# Designing a nanobody against a STAS/SEC14 domain protein

The target is a STAS/SEC14 domain-containing protein from Bacteroidota.

Target sequence: MKTVFEEDYLICHFDEESKVLHHIWKDKAKGDNFRKGLLKVYDTYIALKKDHPGLHWLADTRKLSVLPLADQQWLDDTWNELLFVQAGVKTHAVIIGDDAFAKYAMEKFKNTMNKRYASQQIKLETFVDEREAYDWFKKLNREG

Starting nanobody (numbered sequentially along the chain): EVQLVESGGGLVQAGGSLRLSCVASGITDDDYVMAWYRQPPGNERDWVATIVGSYTLYADSVKGRFTVSRDNAKNTLYLQMNSLEPEDTATYYCWDAWNSIWGQGTLVTVSS

Computed backbone of the complex, before any changes:
Amino acid sequence: MKTVFEEDYLICHFDEESKVLHHIWKDKAKGDNFRKGLLKVYDTYIALKKDHPGLHWLADTRKLSVLPLADQQWLDDTWNELLFVQAGVKTHAVIIGDDAFAKYAMEKFKNTMNKRYASQQIKLETFVDEREAYDWFKKLNREG
Amino acid sequence: EVQLVESGGGLVQAGGSLRLSCVASGITDDDYVMAWYRQPPGNERDWVATIVGSYTLYADSVKGRFTVSRDNAKNTLYLQMNSLEPEDTATYYCWDAWNSIWGQGTLVTVSS
């Protein structure tokens, strides 16, 4: 696992063995830093995918605070299109907090994304810890 | 405020070429992800091509025929469209990811 960049609000790792681009939000992800961070991970994914087909996307959102409505709208209208259509991310995991609200919100997100992007044949899963996410990616690597 | 204005659309015969332009005003270094979409008559908008800094991405349906480029000195995004076919008929839209905004669109009609 190699750190490809770090900010005071976000750290991003590349695990070549597991084929995972893994970003971890910190508690200072506010304002423009949220969108800047995502676009920087996006740029990194595009650069790495050329040499690493099947690159997996892993987001650790456990320290990410509640986003302003404008950023939530941007995620829904813009970010998901960048990710699933334009970059062609096929396999995506999110590490969430182990609480009922986080689980409910993420289940709704999964259902919406599976419906909206059905033609892209994406696999989107949520986990409460990092180990489970990496086990899932290892399974996907064996199958594909 | 960011504004996007497309131009260069028109009527062209199949096999022909067109070059679309999108002049952007008010963009910043944070706007380094821009794209072209198209909306065929009676259909939803479909992604065509994206420029991400120095990288380019293309939808499978246009690879090898279309080229997206950017002139930063002129704040202009281009779409060079070659080997046009009737299924390329659509209104083409410029898009800025940072602000999540669209241009007004420019109509391309490809006759058989």
């Amino acid at each position: 696992m190699k750190t490809v960049f770090e900010e005071d609000y976000l750290i991003c790792h590349f695990d070549e063995e597991s084929k995972v681009l893994h970003h971890i939000w910190k508690d200072k992800a506010k304002g423009d830093n949220f969108r800047k961070g995502l676009l920087k991970v996006y740029d990194t994914y595009i650069a790495l995918k050329k040499d690493h087909p099947g690159l997996h996307w892993l987001a650790d959102t456990r320290k990410l605070s509640v986003l302003p409505l404008a950023d939530q709208q941007w995620l829904d209208d813009t970010w998901n299109e960048l990710l699933f259509v334009q970059a062609g991310v096929k396999t995506h995991a999110v590490i969430i907090g182990d609480d009922a609200f986080a689980k409910y919100a993420m289940e709704k997100f999964k259902n919406t994304m599976n419906k909206r992007y059905a033609s892209q044949q994406i696999k989107l899963e949520t986990f409460v810890d990092e180990r489970e996410a990496y086990d899932w990616f290892k399974k996907l690597n064996r199958e594909g | 405020e960011v504004q996007l204005v497309e131009s260069g659309g028109g009527l062209v015969q199949a096999g022909g070429s067109l070059r679309l332009s999108c002049v952007a005003s008010g963009i910043t270094d944070d706007d380094y992800v821009m794209a072209w979409y198209r909306q065929p008559p009676g259909n939803e908008r479909d992604w065509v091509a994206t420029i991400v800094g120095s990288y380019t991405l293309y939808a499978d349906s246009v690879k090898g025929r279309f080229t997206v480029s950017r002139d930063n000195a002129k704040n202009t995004l281009y779409l060079q469209m070659n080997s046009l076919e009737p299924e390329d008929t659509a209104t083409y839209y410029c898009w800025d990811a940072w602000n999540s905004i669209w241009g007004q669109g420019t109509l391309v009609t490809v006759s058989s």

All structures and binding outcomes here are computer predictions, not measurements.

## The loops facing the target's Leu39 and Tyr42

The first mutant, D30T/V52A, is predicted to leave the stability of the complex about the same. The binder's Asp30, in CDR1, only grazes the target's Lys36 and Leu39, and threonine makes no lasting contact. In CDR2, alanine keeps Val52's contact with the target's Tyr42 but loses Asp43, while the binder's Tyr55 lets go of Lys50. These lost contacts appear to matter little. The starting design remains the parent sequence, the best so far, on which each mutant is built.

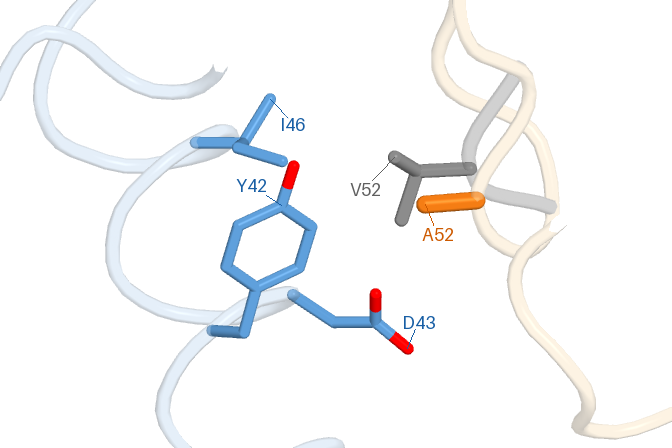
V52A beside the target's Tyr42, Asp43 and Ile46, with the old side chain gray, the new one orange and target residues blue. Throughout, dashed lines are the polar contacts of just the one model drawn; a bond that most other predictions lack is treated as absent in the text.

Y55K/L57H/W98N is predicted to destabilize the complex severely. In the parent, Tyr55 and Leu57 of CDR2 cover the target's Ile46, while Trp98 of CDR3 lies against its Asp32, Arg35, Lys36 and Leu39. Polar replacements plausibly weaken both patches, but the mutant cannot be placed reliably, so its contacts are unknown.

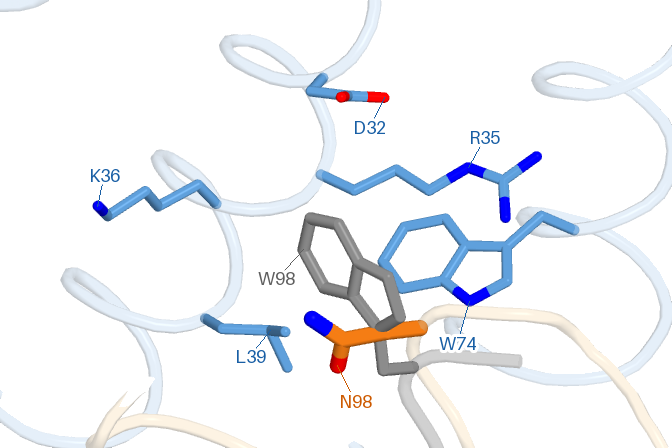
W98N with the target's Asp32, Arg35, Lys36, Leu39 and Trp74.

T50A/Y55F/A97L is also predicted to be strongly destabilizing, and its binding position is uncertain. Alanine cannot make the side-chain hydrogen bond that Thr50 offers the target's Gln86, and phenylalanine lacks Tyr55's hydroxyl. In CDR3, leucine may be too bulky where Ala97 meets the target's Leu82 and bonds through its backbone to Trp74.

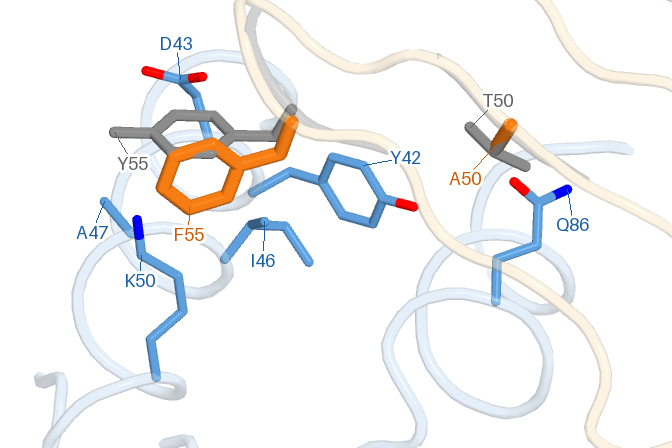
Y55F and T50A overlaid on the parent's pose, near the target's Ile46, Lys50 and Gln86.

With Y32M/V33W in CDR1, the predicted complex is far less stable and has no clear arrangement. The parent's Tyr32 rests against the target's Leu39 and hydrogen-bonds to its backbone, while Val33 touches Tyr42. Methionine gives up the hydroxyl, and tryptophan may overfill a space that suits valine.

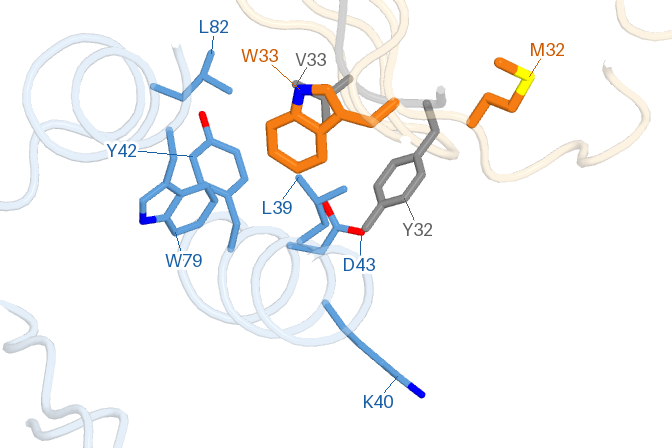
V33W and Y32M among the target's Leu39, Tyr42 and Leu82.

D30N/V52I/Y55M brings another large predicted destabilization. Asp30 is peripheral, but isoleucine adds nonpolar bulk beside the target's Tyr42 and charged Asp43, and methionine replaces the ring lying along its Ile46, Ala47 and Lys50. With no dependable model of the complex, the cause stays open.

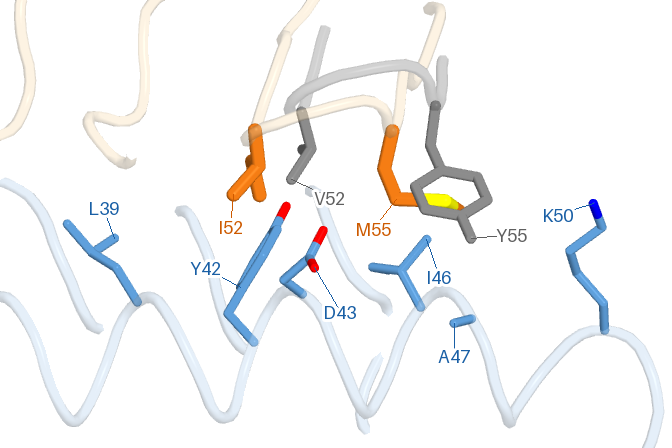
Y55M and V52I facing the target's Tyr42, Asp43, Ile46 and Lys50.

## Trp95 and the surrounding interface

Y32W/L57S/W95F is predicted to destabilize the complex sharply, leaving its geometry unresolved. The binder's Trp95, in CDR3, sits against the target's Thr78 and Leu82, and phenylalanine offers less surface there. Serine likewise shortens the side chain reaching the target's Ile46 and Gln86, while tryptophan enlarges the one beside Leu39.

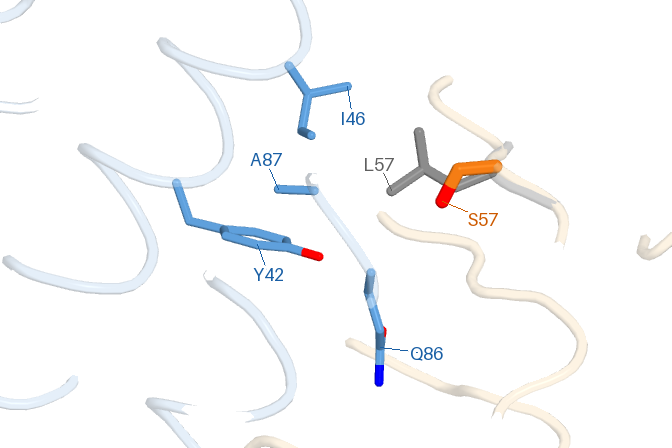
L57S superimposed on the parent's pose, beside the target's Ile46 and Gln86.

For Y55K/W95E/A97Q, the prediction is a heavily destabilized complex with no trustworthy structure. Glutamate and glutamine bring charge and polarity to the binder positions that touch the target's greasy Leu82, where shedding water would probably be costly. Lysine at 55 could also be repelled by the target's Lys50.

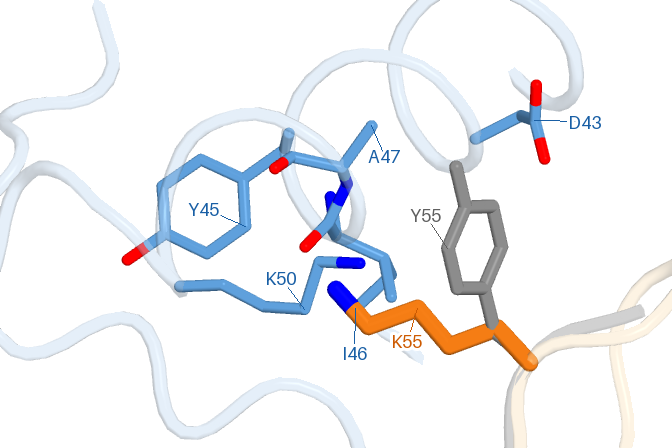
Y55K placed on the parent's pose, near the target's Ile46, Ala47 and Lys50.

D30I/W95N is predicted to destabilize the complex greatly, and the nanobody's placement is again unclear. Since Asp30 hardly reaches the target and was replaced without apparent cost in the first mutant, suspicion falls on Trp95. Asparagine would leave much of the target's Thr78 and Leu82 uncovered, although an effect of isoleucine cannot be excluded.

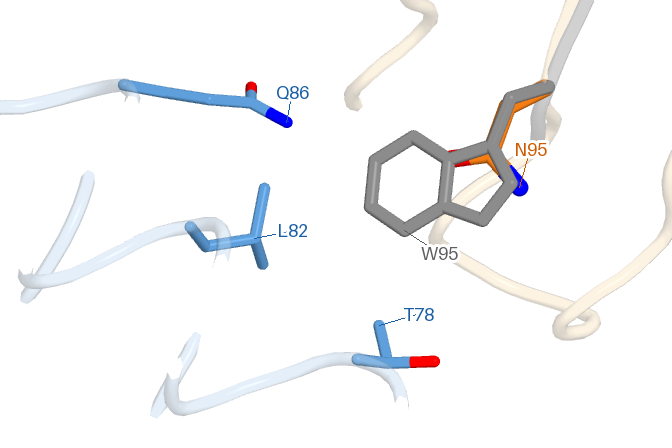
W95N overlaid on the parent's pose, with the target's Thr78, Leu82 and Gln86.

V33F/W95S leads to a steep drop in predicted stability. It adds a ring opposite the target's Tyr42 and removes one opposite Thr78 and Leu82. Crowding in one place and a gap in the other could explain the result, though no reliable structure emerges to confirm it.

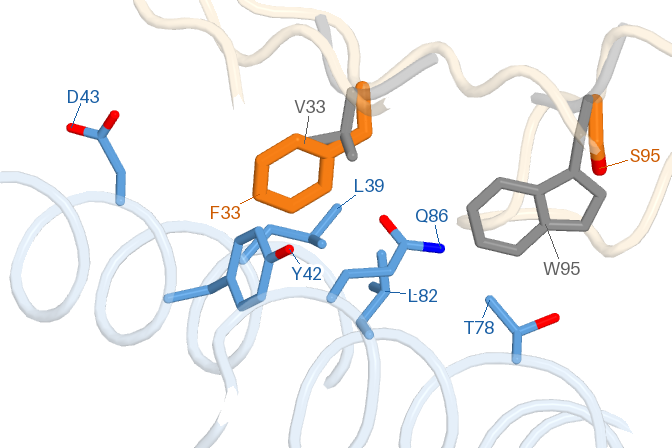
V33F and W95S set on the parent's pose, near the target's Tyr42, Thr78 and Leu82.

## Ala97 in CDR3 and Leu57 in CDR2

L57F/A97V/W98N is predicted to be deeply destabilizing, with no settled binding mode. Asparagine cannot match Trp98's broad contact with the target's helix, and branched valine could shift the binder's backbone, which hydrogen-bonds to the target's Arg35 and Trp74. Phenylalanine meanwhile adds bulk beside Ile46.

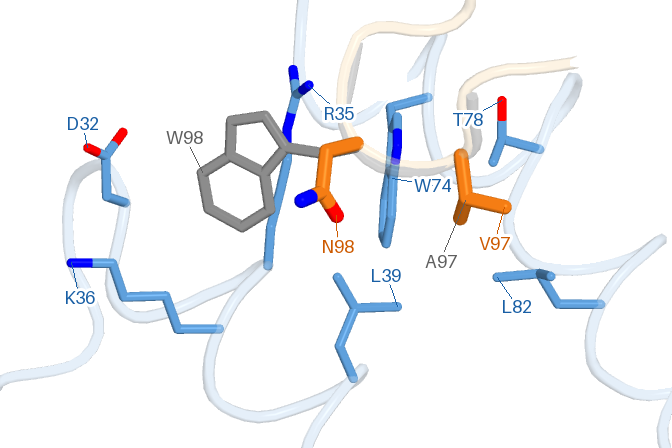
W98N and A97V laid over the parent's pose, with the target's Arg35, Leu39, Trp74 and Leu82.

Y32G/L57M/A97V likewise makes the predicted complex much less stable and hard to model. Glycine removes the side chain touching the target's Leu39 and may loosen CDR1, methionine is a fairly mild change beside Ile46, and valine again enlarges position 97. Their separate effects cannot be told apart.

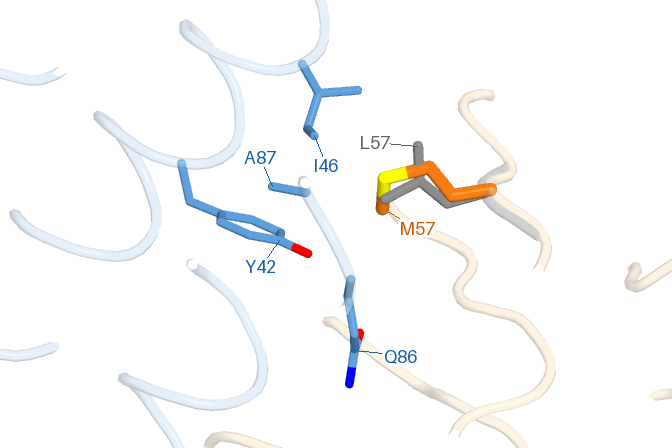
L57M superimposed on the parent's pose, near the target's Tyr42, Ile46 and Gln86.

## Around the target's Asp43 and Gln86

Y32T/V52T is predicted to stabilize the complex greatly, and it becomes the new parent sequence. Thr32 makes no persistent contact, so Tyr32's hold on the target's Leu39 is dispensable here. Thr52 keeps the contact with Tyr42 and adds a hydrogen bond to the target's Asp43, which the binder's Tyr55 now touches too.

Threonine is shaped like valine, with a hydroxyl in place of one methyl, so it suits a spot between an aromatic ring and a carboxylate. Neither alanine nor isoleucine could offer that bond. It is a likely source of the gain, but Y32T may contribute as well.

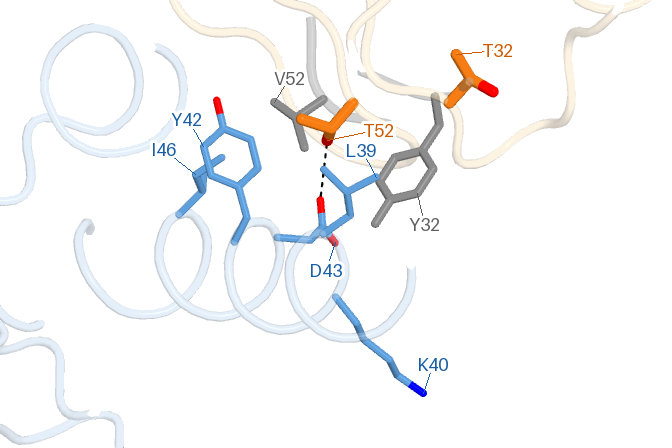
V52T and Y32T beside the target's Leu39, Tyr42 and Asp43.

Against this parent, T50S/L57A/S100V is predicted to destabilize the complex substantially. Ser50 keeps the hydrogen bond to the target's Gln86 but loses threonine's packing, and Ala57 scarcely reaches Ile46 or Gln86. In CDR3, valine forfeits Ser100's hydrogen bond to the target's Thr78. The binder's Tyr37 also loses contact with Glu81, and Trp98 its backbone bond to Trp74. A new contact between the binder's Val33 and the target's Leu82 apparently cannot compensate.

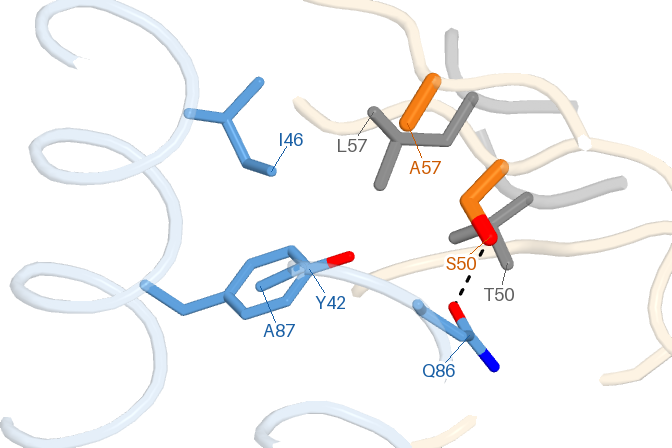
L57A and T50S with the target's Tyr42, Ile46 and Gln86.

## The CDR3 tryptophans

W95T/A97Q/W98Y causes a major predicted destabilization, and no convincing complex forms in the model. Both tryptophans shrink while the alanine between them grows. Tyrosine keeps a ring at 98, but threonine probably covers too little of the target's Thr78 and Leu82, and glutamine may crowd the approach to Trp74.

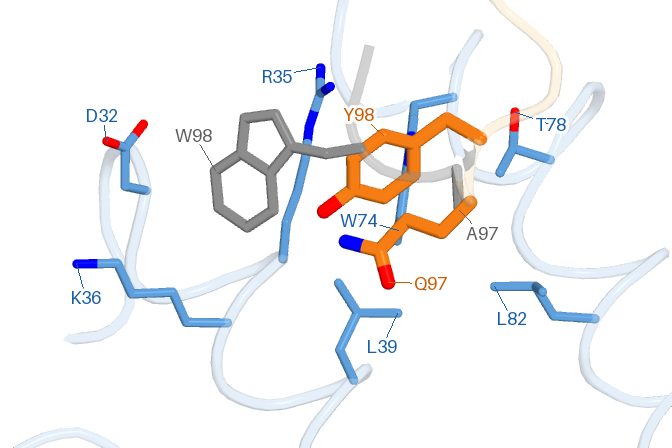
W98Y and A97Q overlaid on the parent's pose, near the target's Arg35, Leu39, Trp74 and Leu82.

## The tip of CDR2

S54A/Y55M/S100L is predicted to leave the complex far less stable, with its orientation in doubt. Alanine removes a hydroxyl at the edge of the target's Asp43, and methionine replaces the ring over Ile46 and Ala47. Leucine, like valine before it, cannot supply Ser100's side-chain hydrogen bond to the target's Thr78.

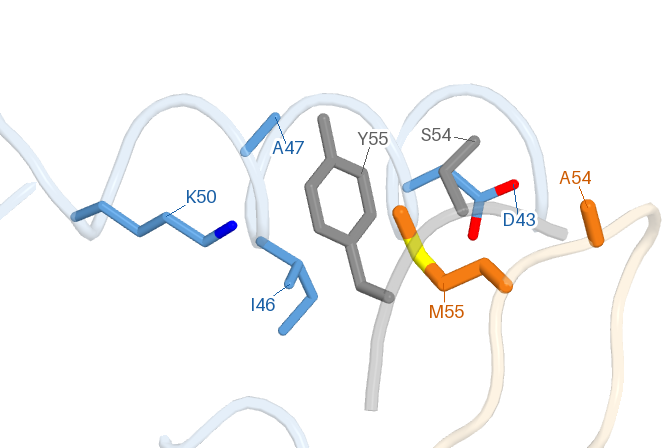
Y55M and S54A facing the target's Asp43, Ile46, Ala47 and Lys50.

G53R/Y55A/L57N is predicted to stabilize the complex, and it takes over as the parent sequence. Arg53, like the glycine it replaces, only brushes the target's Asp43. Ala55 gives up Asp43 and Lys50 but still touches Ile46 and Ala47. Asn57 stays against Ile46 and adds a hydrogen bond to the backbone of the target's Gln86.

Elsewhere, the binder's Ser54 gains a backbone hydrogen bond to Asp43, Thr52 packs against Asp43, and Val33 reaches Leu39, while Trp47 loses contact with Val85 and Thr50 its packing with Gln86. Perhaps the small alanine lets CDR2 settle closer, as lysine, phenylalanine and methionine might not. Asparagine, about the size of leucine, may combine fit and hydrogen bonding in a way the other residues tried at 57 do not. None of the three mutations is tested alone.

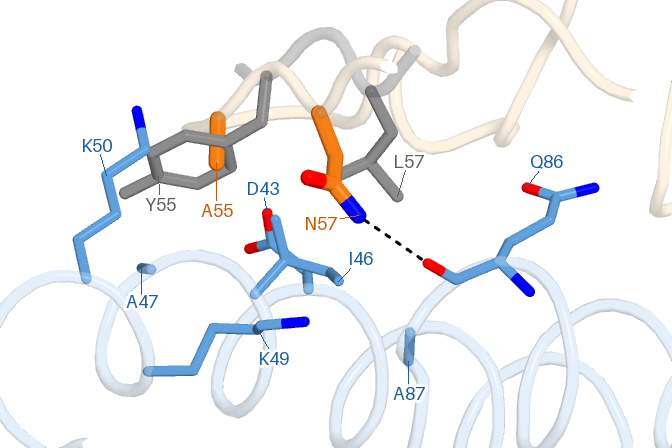
Y55A and L57N with the target's Asp43, Ile46, Ala47 and Gln86.

## What this target wants from a binder

The best design carries Y32T/V52T/G53R/Y55A/L57N. Its complex is predicted to be far more stable than the starting one, with a confidently modelled interface.

Final sequence: EVQLVESGGGLVQAGGSLRLSCVASGITDDDTVMAWYRQPPGNERDWVATITRSATNYADSVKGRFTVSRDNAKNTLYLQMNSLEPEDTATYYCWDAWNSIWGQGTLVTVSS

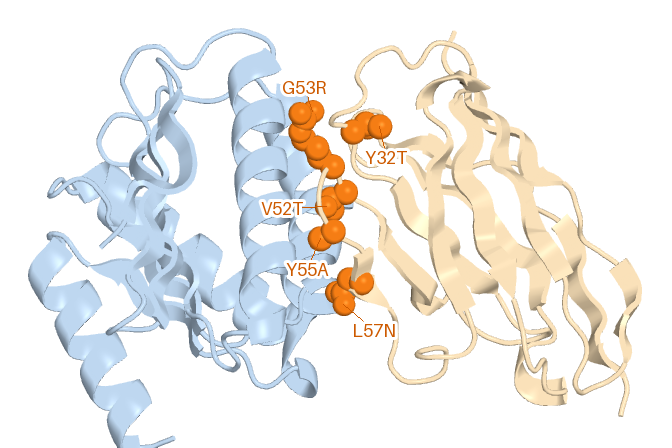
The final complex, with the target pale blue, the binder pale orange and the side chains that differ from the start as orange spheres.

The predictions favor large aromatic side chains in CDR3: Trp95 against the target's Thr78 and Leu82, and Trp98 along its Asp32, Arg35, Lys36 and Leu39. Between them they favor a small Ala97, whose backbone bonds to the target's Trp74. Val33 in CDR1 provides a compact contact with Leu39 and Tyr42.

In CDR2, they favor modest side chains and well-placed hydrogen bonds. The binder's Thr52 and Ser54 engage the target's Asp43, while Ala55 and Asn57 cover Ile46. The target's Gln86 accepts or donates bonds to Thr50, Asn57 and the framework residues Tyr37 and Trp47, and Tyr37 also bonds to Glu81. In CDR3, Ser100 supplies a hydroxyl for the target's Thr78.

The predictions argue against replacing either CDR3 tryptophan, enlarging positions 33 or 97, or removing the hydroxyls at 50 and 100. Because every mutant combines changes, these are patterns across mutants rather than isolated effects.